Biochemist: Which surface of the target, a bacterial TGS domain-containing protein, does this nanobody cover? Numbering runs sequentially along each chain shown.

Target: MRASYQLLDLISFLTTGKDEVRAWTIKRGTTARKAAGKIHSDIERGFIRAEVVPYEEFIALGSEAKCREAGKLRLEGKDYVVRDGDIIHFRFNV

Starting nanobody: EVQLVESGGGLVQAGGSLRLSCAASGFTISGYLLDWYRQAPGKQRVVVASIYQGGGTNYSNSVKGRFTISRDNAKNTVYLQMNSLKPEDTAVYYCAAGKTWGHITRIDYWGQGTQVTVSS

This is the structural model for those sequences.
């Protein structure tokens, strides 16, 4: 699976929710706003910001929720280039 | 009717302090993530501080160490204490309230904004 991703210049970001962790496939170089559109066009259109969970903090603290309460989420705007394996929580306006 | 109403803005000299308040009506803030945003002339609205339901806080790098967000659920109010103000902090400041829906947070309510002007 990852070898196929490299050949197609594809990466994944993750979202976490109450009921699941989900991976989303995007092209390398995709911005945070465009990545939000993979979830839903409304989120891309109404994008406000991305909260990125640093991998080290996620591993150390054990969950996105713990990272959030510790103030460890990185605040990124619409032009942030998503990195492979980023755990992202999007905020948007309707 | 749901409202968020900001107050406490004004003109202040560089190095000074202001405390912004945002009073909520028509809903209870205790279940909400609360943000302060700012928008400088000709710029996009950006978040400067967040306070989560559990009390954790997060700040943009430009204000970290100078601004403090707090909430008083009993008064249904969120605050932004702004210290060591700089001319680049000049902006309209907005409070906002949001809730998590699945994998995302939707901002449900916005205030009308309060002007902060920092002069040299």

Structural biologist: Mostly strands and neighbouring helices. CDR3 pairs with the target strand around H89 to F92, CDR2 reaches target E69, and both CDR1 and CDR2 meet target R91. All structures and outcomes here are computed predictions, untested by experiment.

Biochemist: What does G56Y do in CDR2?

Structural biologist: The backbone of G56 hydrogen-bonds to target E69. With tyrosine, the variant ranks worse than the start. No reliable pose emerges, perhaps because the loop cannot accommodate a ring here.

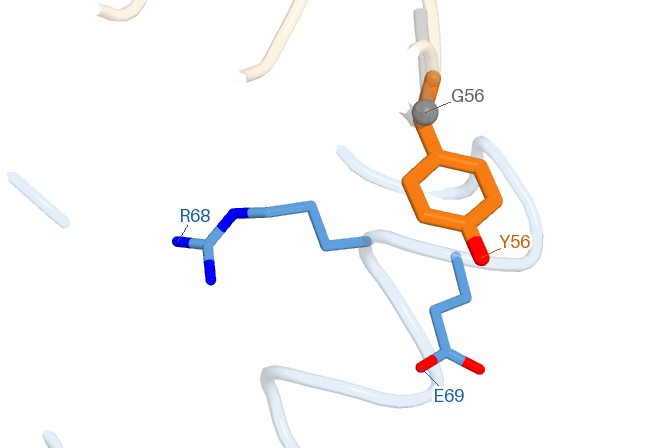
G56Y beside target R68 and E69, with the old side chain gray, the new one orange and target residues blue. In every panel, a dashed line is a polar contact in that particular model; the discussion ignores those that don't recur across predictions.

Biochemist: And L34M/Q53S?

Structural biologist: Neither L34 in CDR1 nor Q53 in CDR2 touches the target steadily. Predicted binding is greatly improved, and this becomes the working design, the basis for further variants. S53 hydrogen-bonds to target E69 through both side chain and backbone. Binder Y52 gains contact with target E69 and G71, and binder G56 pairs with the E69 backbone, though binder D35 and S50 release target R49. Serine may settle the loop, but M34, still without steady contact, could help indirectly, so neither earns sole credit.

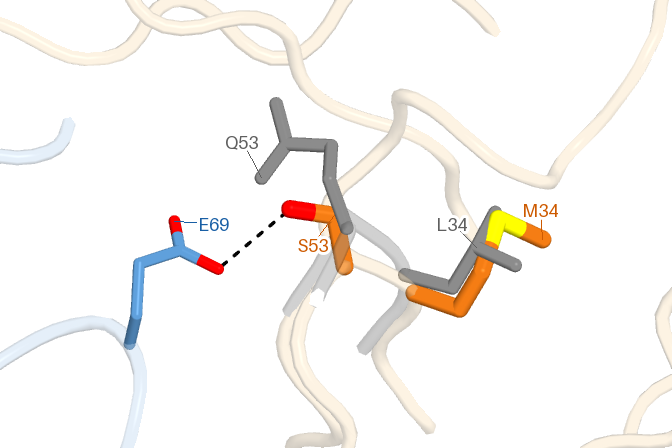
L34M/Q53S, shown with target E69.

Biochemist: What about N58F?

Structural biologist: N58 in CDR2 hydrogen-bonds to the backbone of target L73 and rests against target L75. Computed binding goes down sharply. The pose is uncertain, but phenylalanine is bulkier and cannot replace the amide's hydrogen bond, either of which could matter.

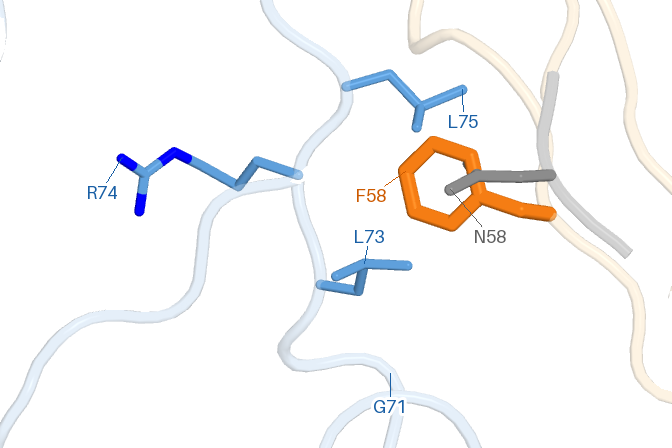
N58F near target G71, L73, R74 and L75.

Biochemist: How does G56I fare?

Structural biologist: Binder G56 now shares a backbone-to-backbone hydrogen bond with target E69. Isoleucine brings a large predicted loss, with no dependable pose. Its branched side chain probably restricts a backbone shape that glycine adopts easily.

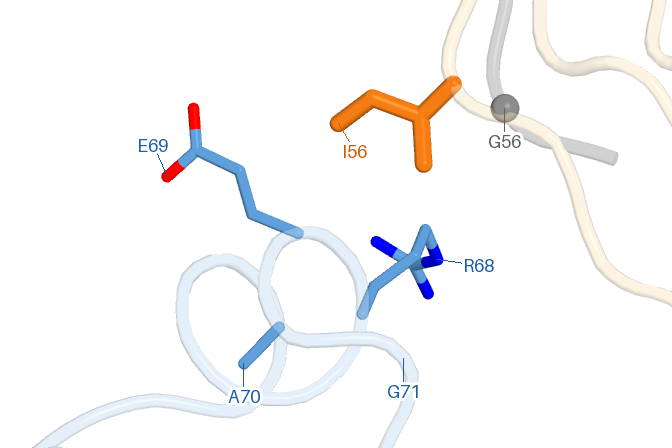
G56I alongside target R68 through G71.

Biochemist: In CDR3, what happens with I104L?

Structural biologist: I104 lies against the hydrophobic target residues I43 and F92. The variant ranks better and becomes the working design. Leucine keeps both partners, while binder W110 loses its packing against target N93. The contacts do not explain the gain; branching farther from the backbone may simply fit better.

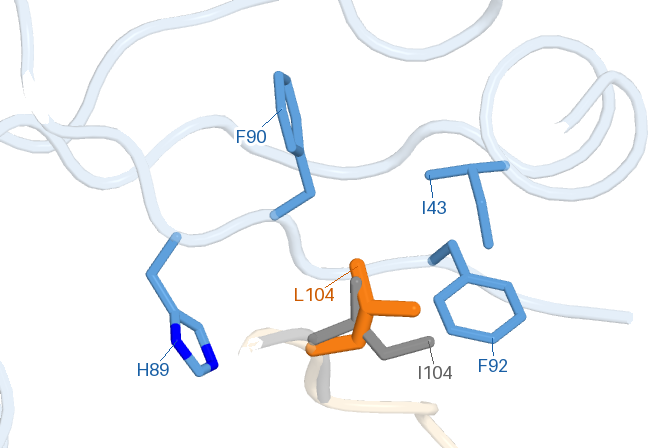
I104L among target I43, H89, F90 and F92.

Biochemist: And W101Y in the same loop?

Structural biologist: W101 has no consistent partner on the target. The substitution is predicted to be beneficial and is carried forward. Tyrosine has no steady partner either, so the contacts offer no explanation.

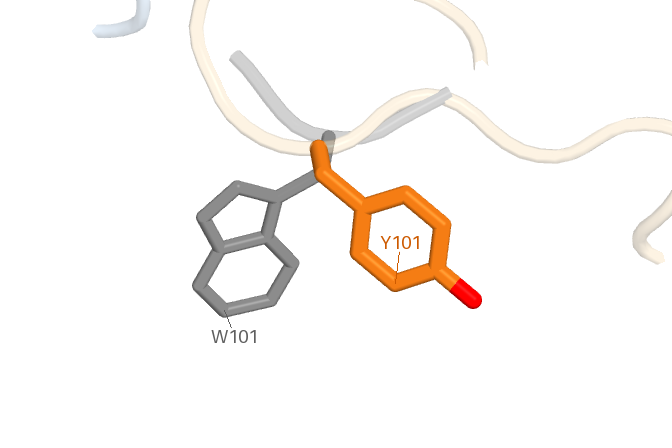
W101Y, with no target residue close enough to draw.

Biochemist: What does G54Q do?

Structural biologist: G54 in CDR2 hydrogen-bonds to target E69 through its backbone. Computed binding goes up, and Q54 joins the working design. Glutamine preserves that bond and also leans against E69, so the added contact plausibly helps.

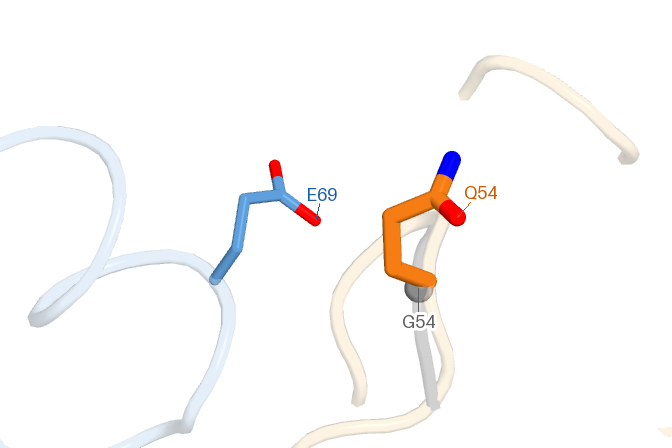
G54Q next to target E69.

Biochemist: How about H103W?

Structural biologist: H103 in CDR3 nestles among target T15, T16, G17, E20 and R22. It hydrogen-bonds to T15 and the G17 backbone, while its own backbone bonds to target H89. Predicted binding is greatly reduced. Tryptophan retains the H89 bond and touches T15, T16 and E20, but loses both side-chain hydrogen bonds. The site seems to suit a smaller, more polar ring.

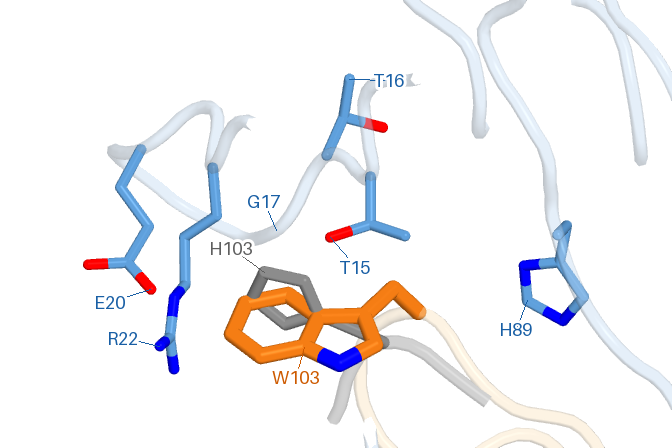
H103W with target T15, T16, G17, E20, R22 and H89.

Biochemist: In CDR1, what comes of L33N?

Structural biologist: L33 sits against target R91. The variant ranks far worse. Asparagine only grazes that arginine, binder S50 switches its hydrogen bond from R91 to target R49, and binder Y52 loses contact with target E69. Leucine's nonpolar bulk may hold R91 in place for its polar partners.

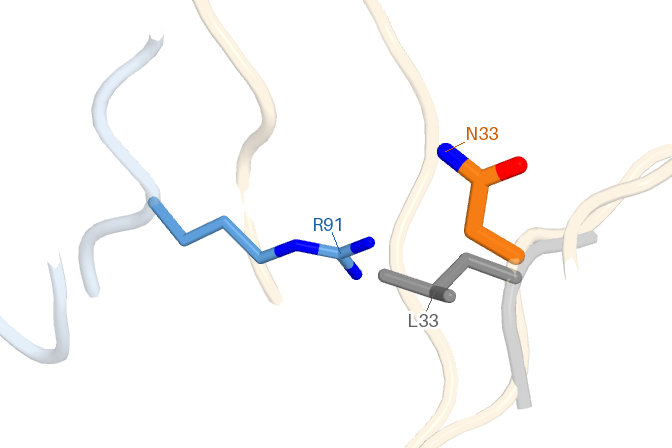
L33N beside target R91.

Biochemist: What about H103W/R106G?

Structural biologist: Binder H103 occupies the site around target T15, and binder R106 lies along target F92 and V94. The pair is predicted to be strongly deleterious and yields no trustworthy pose. H103W is already costly alone, so this variant cannot reveal glycine's share.

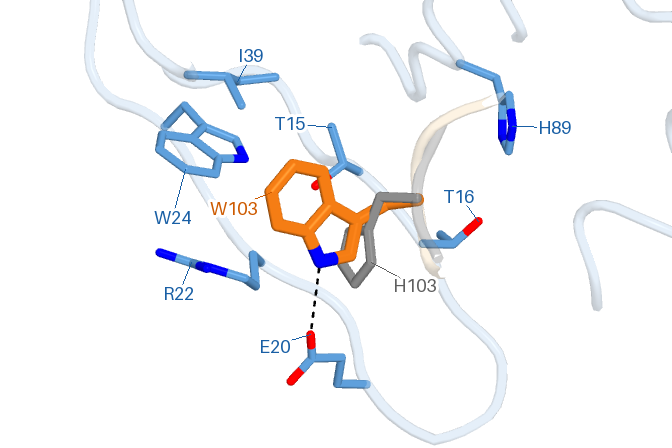
H103W in the double variant, near target residues including T15, E20, W24 and H89.

Biochemist: And Y52V?

Structural biologist: Y52 in CDR2 hydrogen-bonds to target E51 and R91 and touches target R68, E69 and G71. There is a large predicted loss. The new contacts are uncertain, but valine lacks both the hydroxyl and the reach that presumably let tyrosine link these patches.

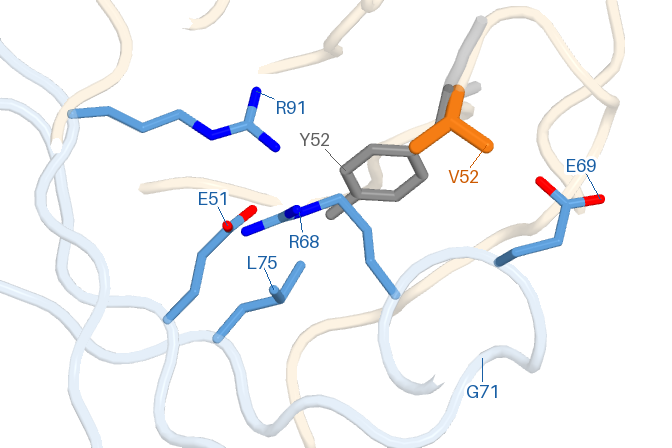
Y52V with target E51, R68, E69, G71, L75 and R91.

Biochemist: What does R106G do alone?

Structural biologist: It removes the binder side chain that covers target F92 and V94. Computed binding drops steeply even with H103 intact, and the nanobody cannot be placed confidently. Glycine may both sacrifice packing and loosen the stretch of CDR3 that pairs with the target strand.

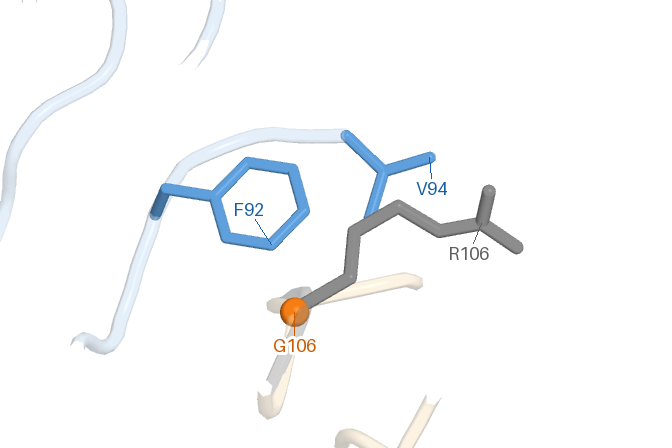
R106G near target F92 and V94.

Biochemist: How does Y52F/H103W compare?

Structural biologist: Binder Y52 bonds to target E51 and R91, and binder H103 to target T15 and G17. This variant ranks far worse, with no reliable pose. Since H103W alone keeps a pose, removing the tyrosine hydroxyl may add harm, but no variant isolates Y52F.

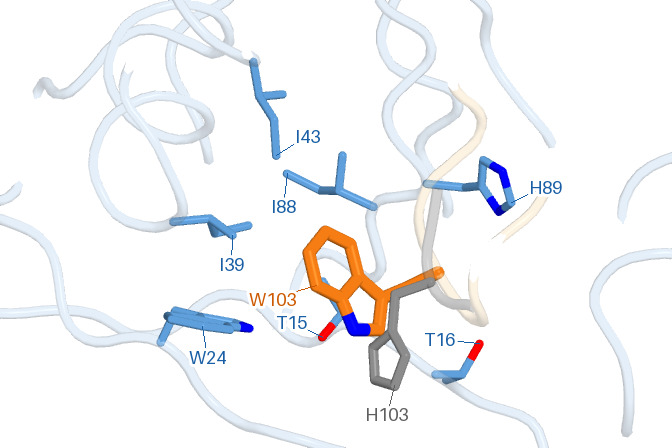
H103W in this pair, with target residues including T15, W24, I39 and H89.

Biochemist: And L33I?

Structural biologist: Binder L33 is the leucine against target R91. Predicted binding is much reduced. Isoleucine still touches R91, yet as with asparagine, binder D35 and S50 engage target R49 and S50 lets go of R91. Hydrophobicity alone seems insufficient; leucine's shape probably matters.

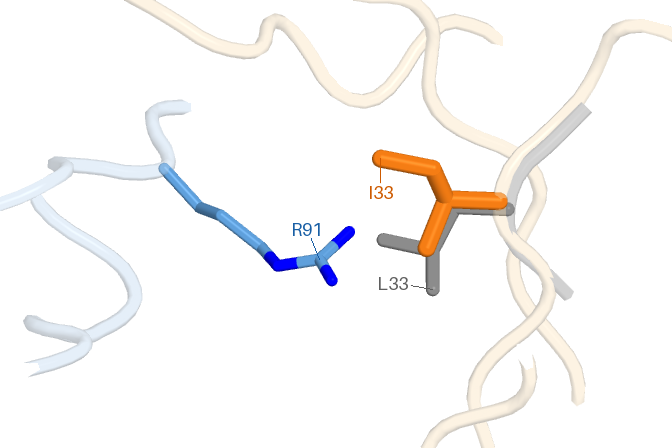
L33I next to target R91.

Biochemist: What happens with G56P?

Structural biologist: Binder G56 supplies the backbone pairing with target E69. Proline is predicted to be deleterious. It touches target R68 and E69, but the pairing disappears, as do the contacts of binder Y52 with E69 and G71 and the side-chain bond from binder S53. Proline has no backbone NH to donate. Since tyrosine and isoleucine also lose, glycine's size or flexibility probably counts too.

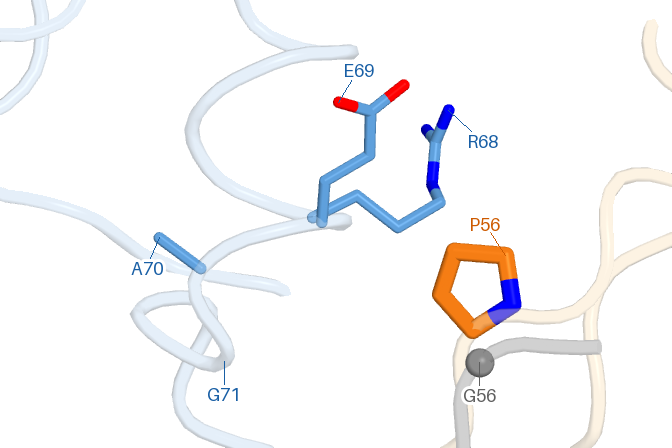
G56P beside target R68 through G71.

Biochemist: What about T105V?

Structural biologist: T105 in CDR3 pairs with the backbones of target F90 and F92, touches target R91, and hydrogen-bonds to target H89 through side chain and backbone. The predicted loss is large. Valine keeps the strand pairing and R91 contact, but both H89 bonds vanish, along with some CDR2 contacts. The residues are similar in shape, which points to the missing hydroxyl.

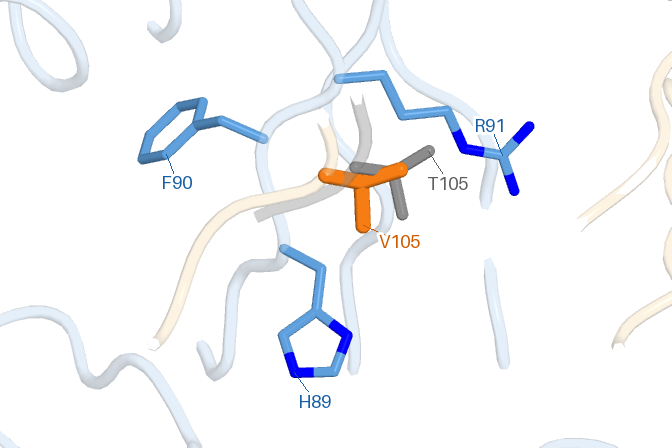
T105V along target H89, F90 and R91.

Biochemist: How does T57Y fare?

Structural biologist: T57 in CDR2 only brushes target A70 and G71. The variant ranks far worse. Tyrosine finds no steady partner, and binder N58 loses contact with G71. Such small changes hardly explain the result, though the loop's shape may be disturbed.

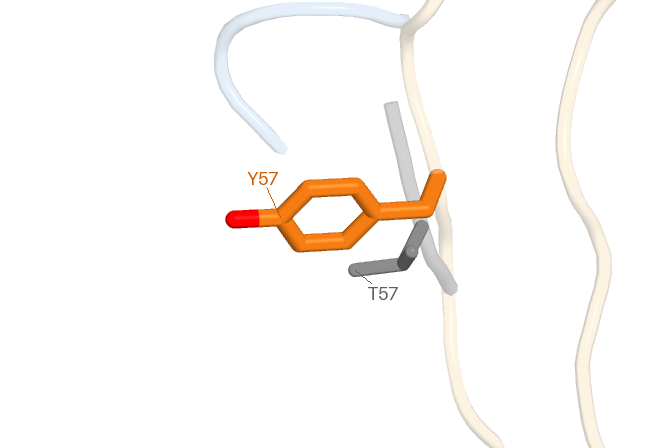
T57Y, with no target residue near enough to show.

Biochemist: And R106L?

Structural biologist: Binder R106 rests on target F92 and V94. Computed binding goes down sharply, and no convincing pose remains. With glycine and leucine both unfavorable, arginine's length or charge may matter despite its nonpolar partners.

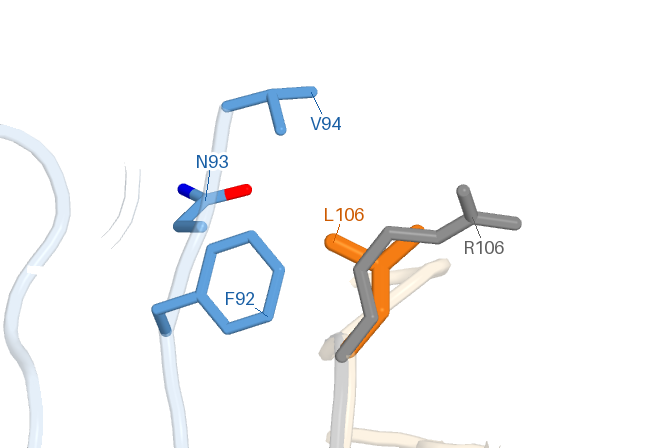
R106L near target F92, N93 and V94.

Biochemist: Which design ranks best overall?

Structural biologist: The one carrying L34M/Q53S/G54Q/W101Y/I104L. It ranks far better than the start, and its interface is confidently predicted.

Final nanobody: EVQLVESGGGLVQAGGSLRLSCAASGFTISGYLMDWYRQAPGKQRVVVASIYSQGGTNYSNSVKGRFTISRDNAKNTVYLQMNSLKPEDTAVYYCAAGKTYGHLTRIDYWGQGTQVTVSS

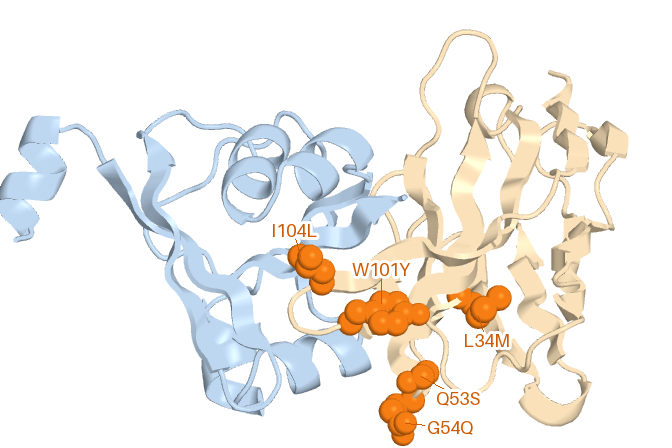
The whole final complex, with the target pale blue, the binder pale orange and side chains that differ from the start as orange spheres.

Biochemist: So what does this target want from a binder?

Structural biologist: The predictions favor a CDR3 that pairs with the target strand through binder T105 and I107. They prefer a compact, hydrogen-bonding histidine at 103, a hydroxyl at 105, arginine at 106, and leucine at 104, which in the final model meets target I39, I43, F90 and F92. Around target R91, they favor binder L33 for shape and Y52 for its ring and hydroxyl, accompanied by a salt bridge from D35 and a hydrogen bond from S50. Against target E69, they favor a close-fitting CDR2 with S53, Q54 and G56, while binder N58 bonds to the target backbone nearby.

They disfavor replacing binder G56, putting large aromatics at 57, 58 or 103, and removing hydrogen-bonding groups. Even similar residues need individual judgment: I104L is a predicted gain, whereas L33I and T105V are large predicted losses.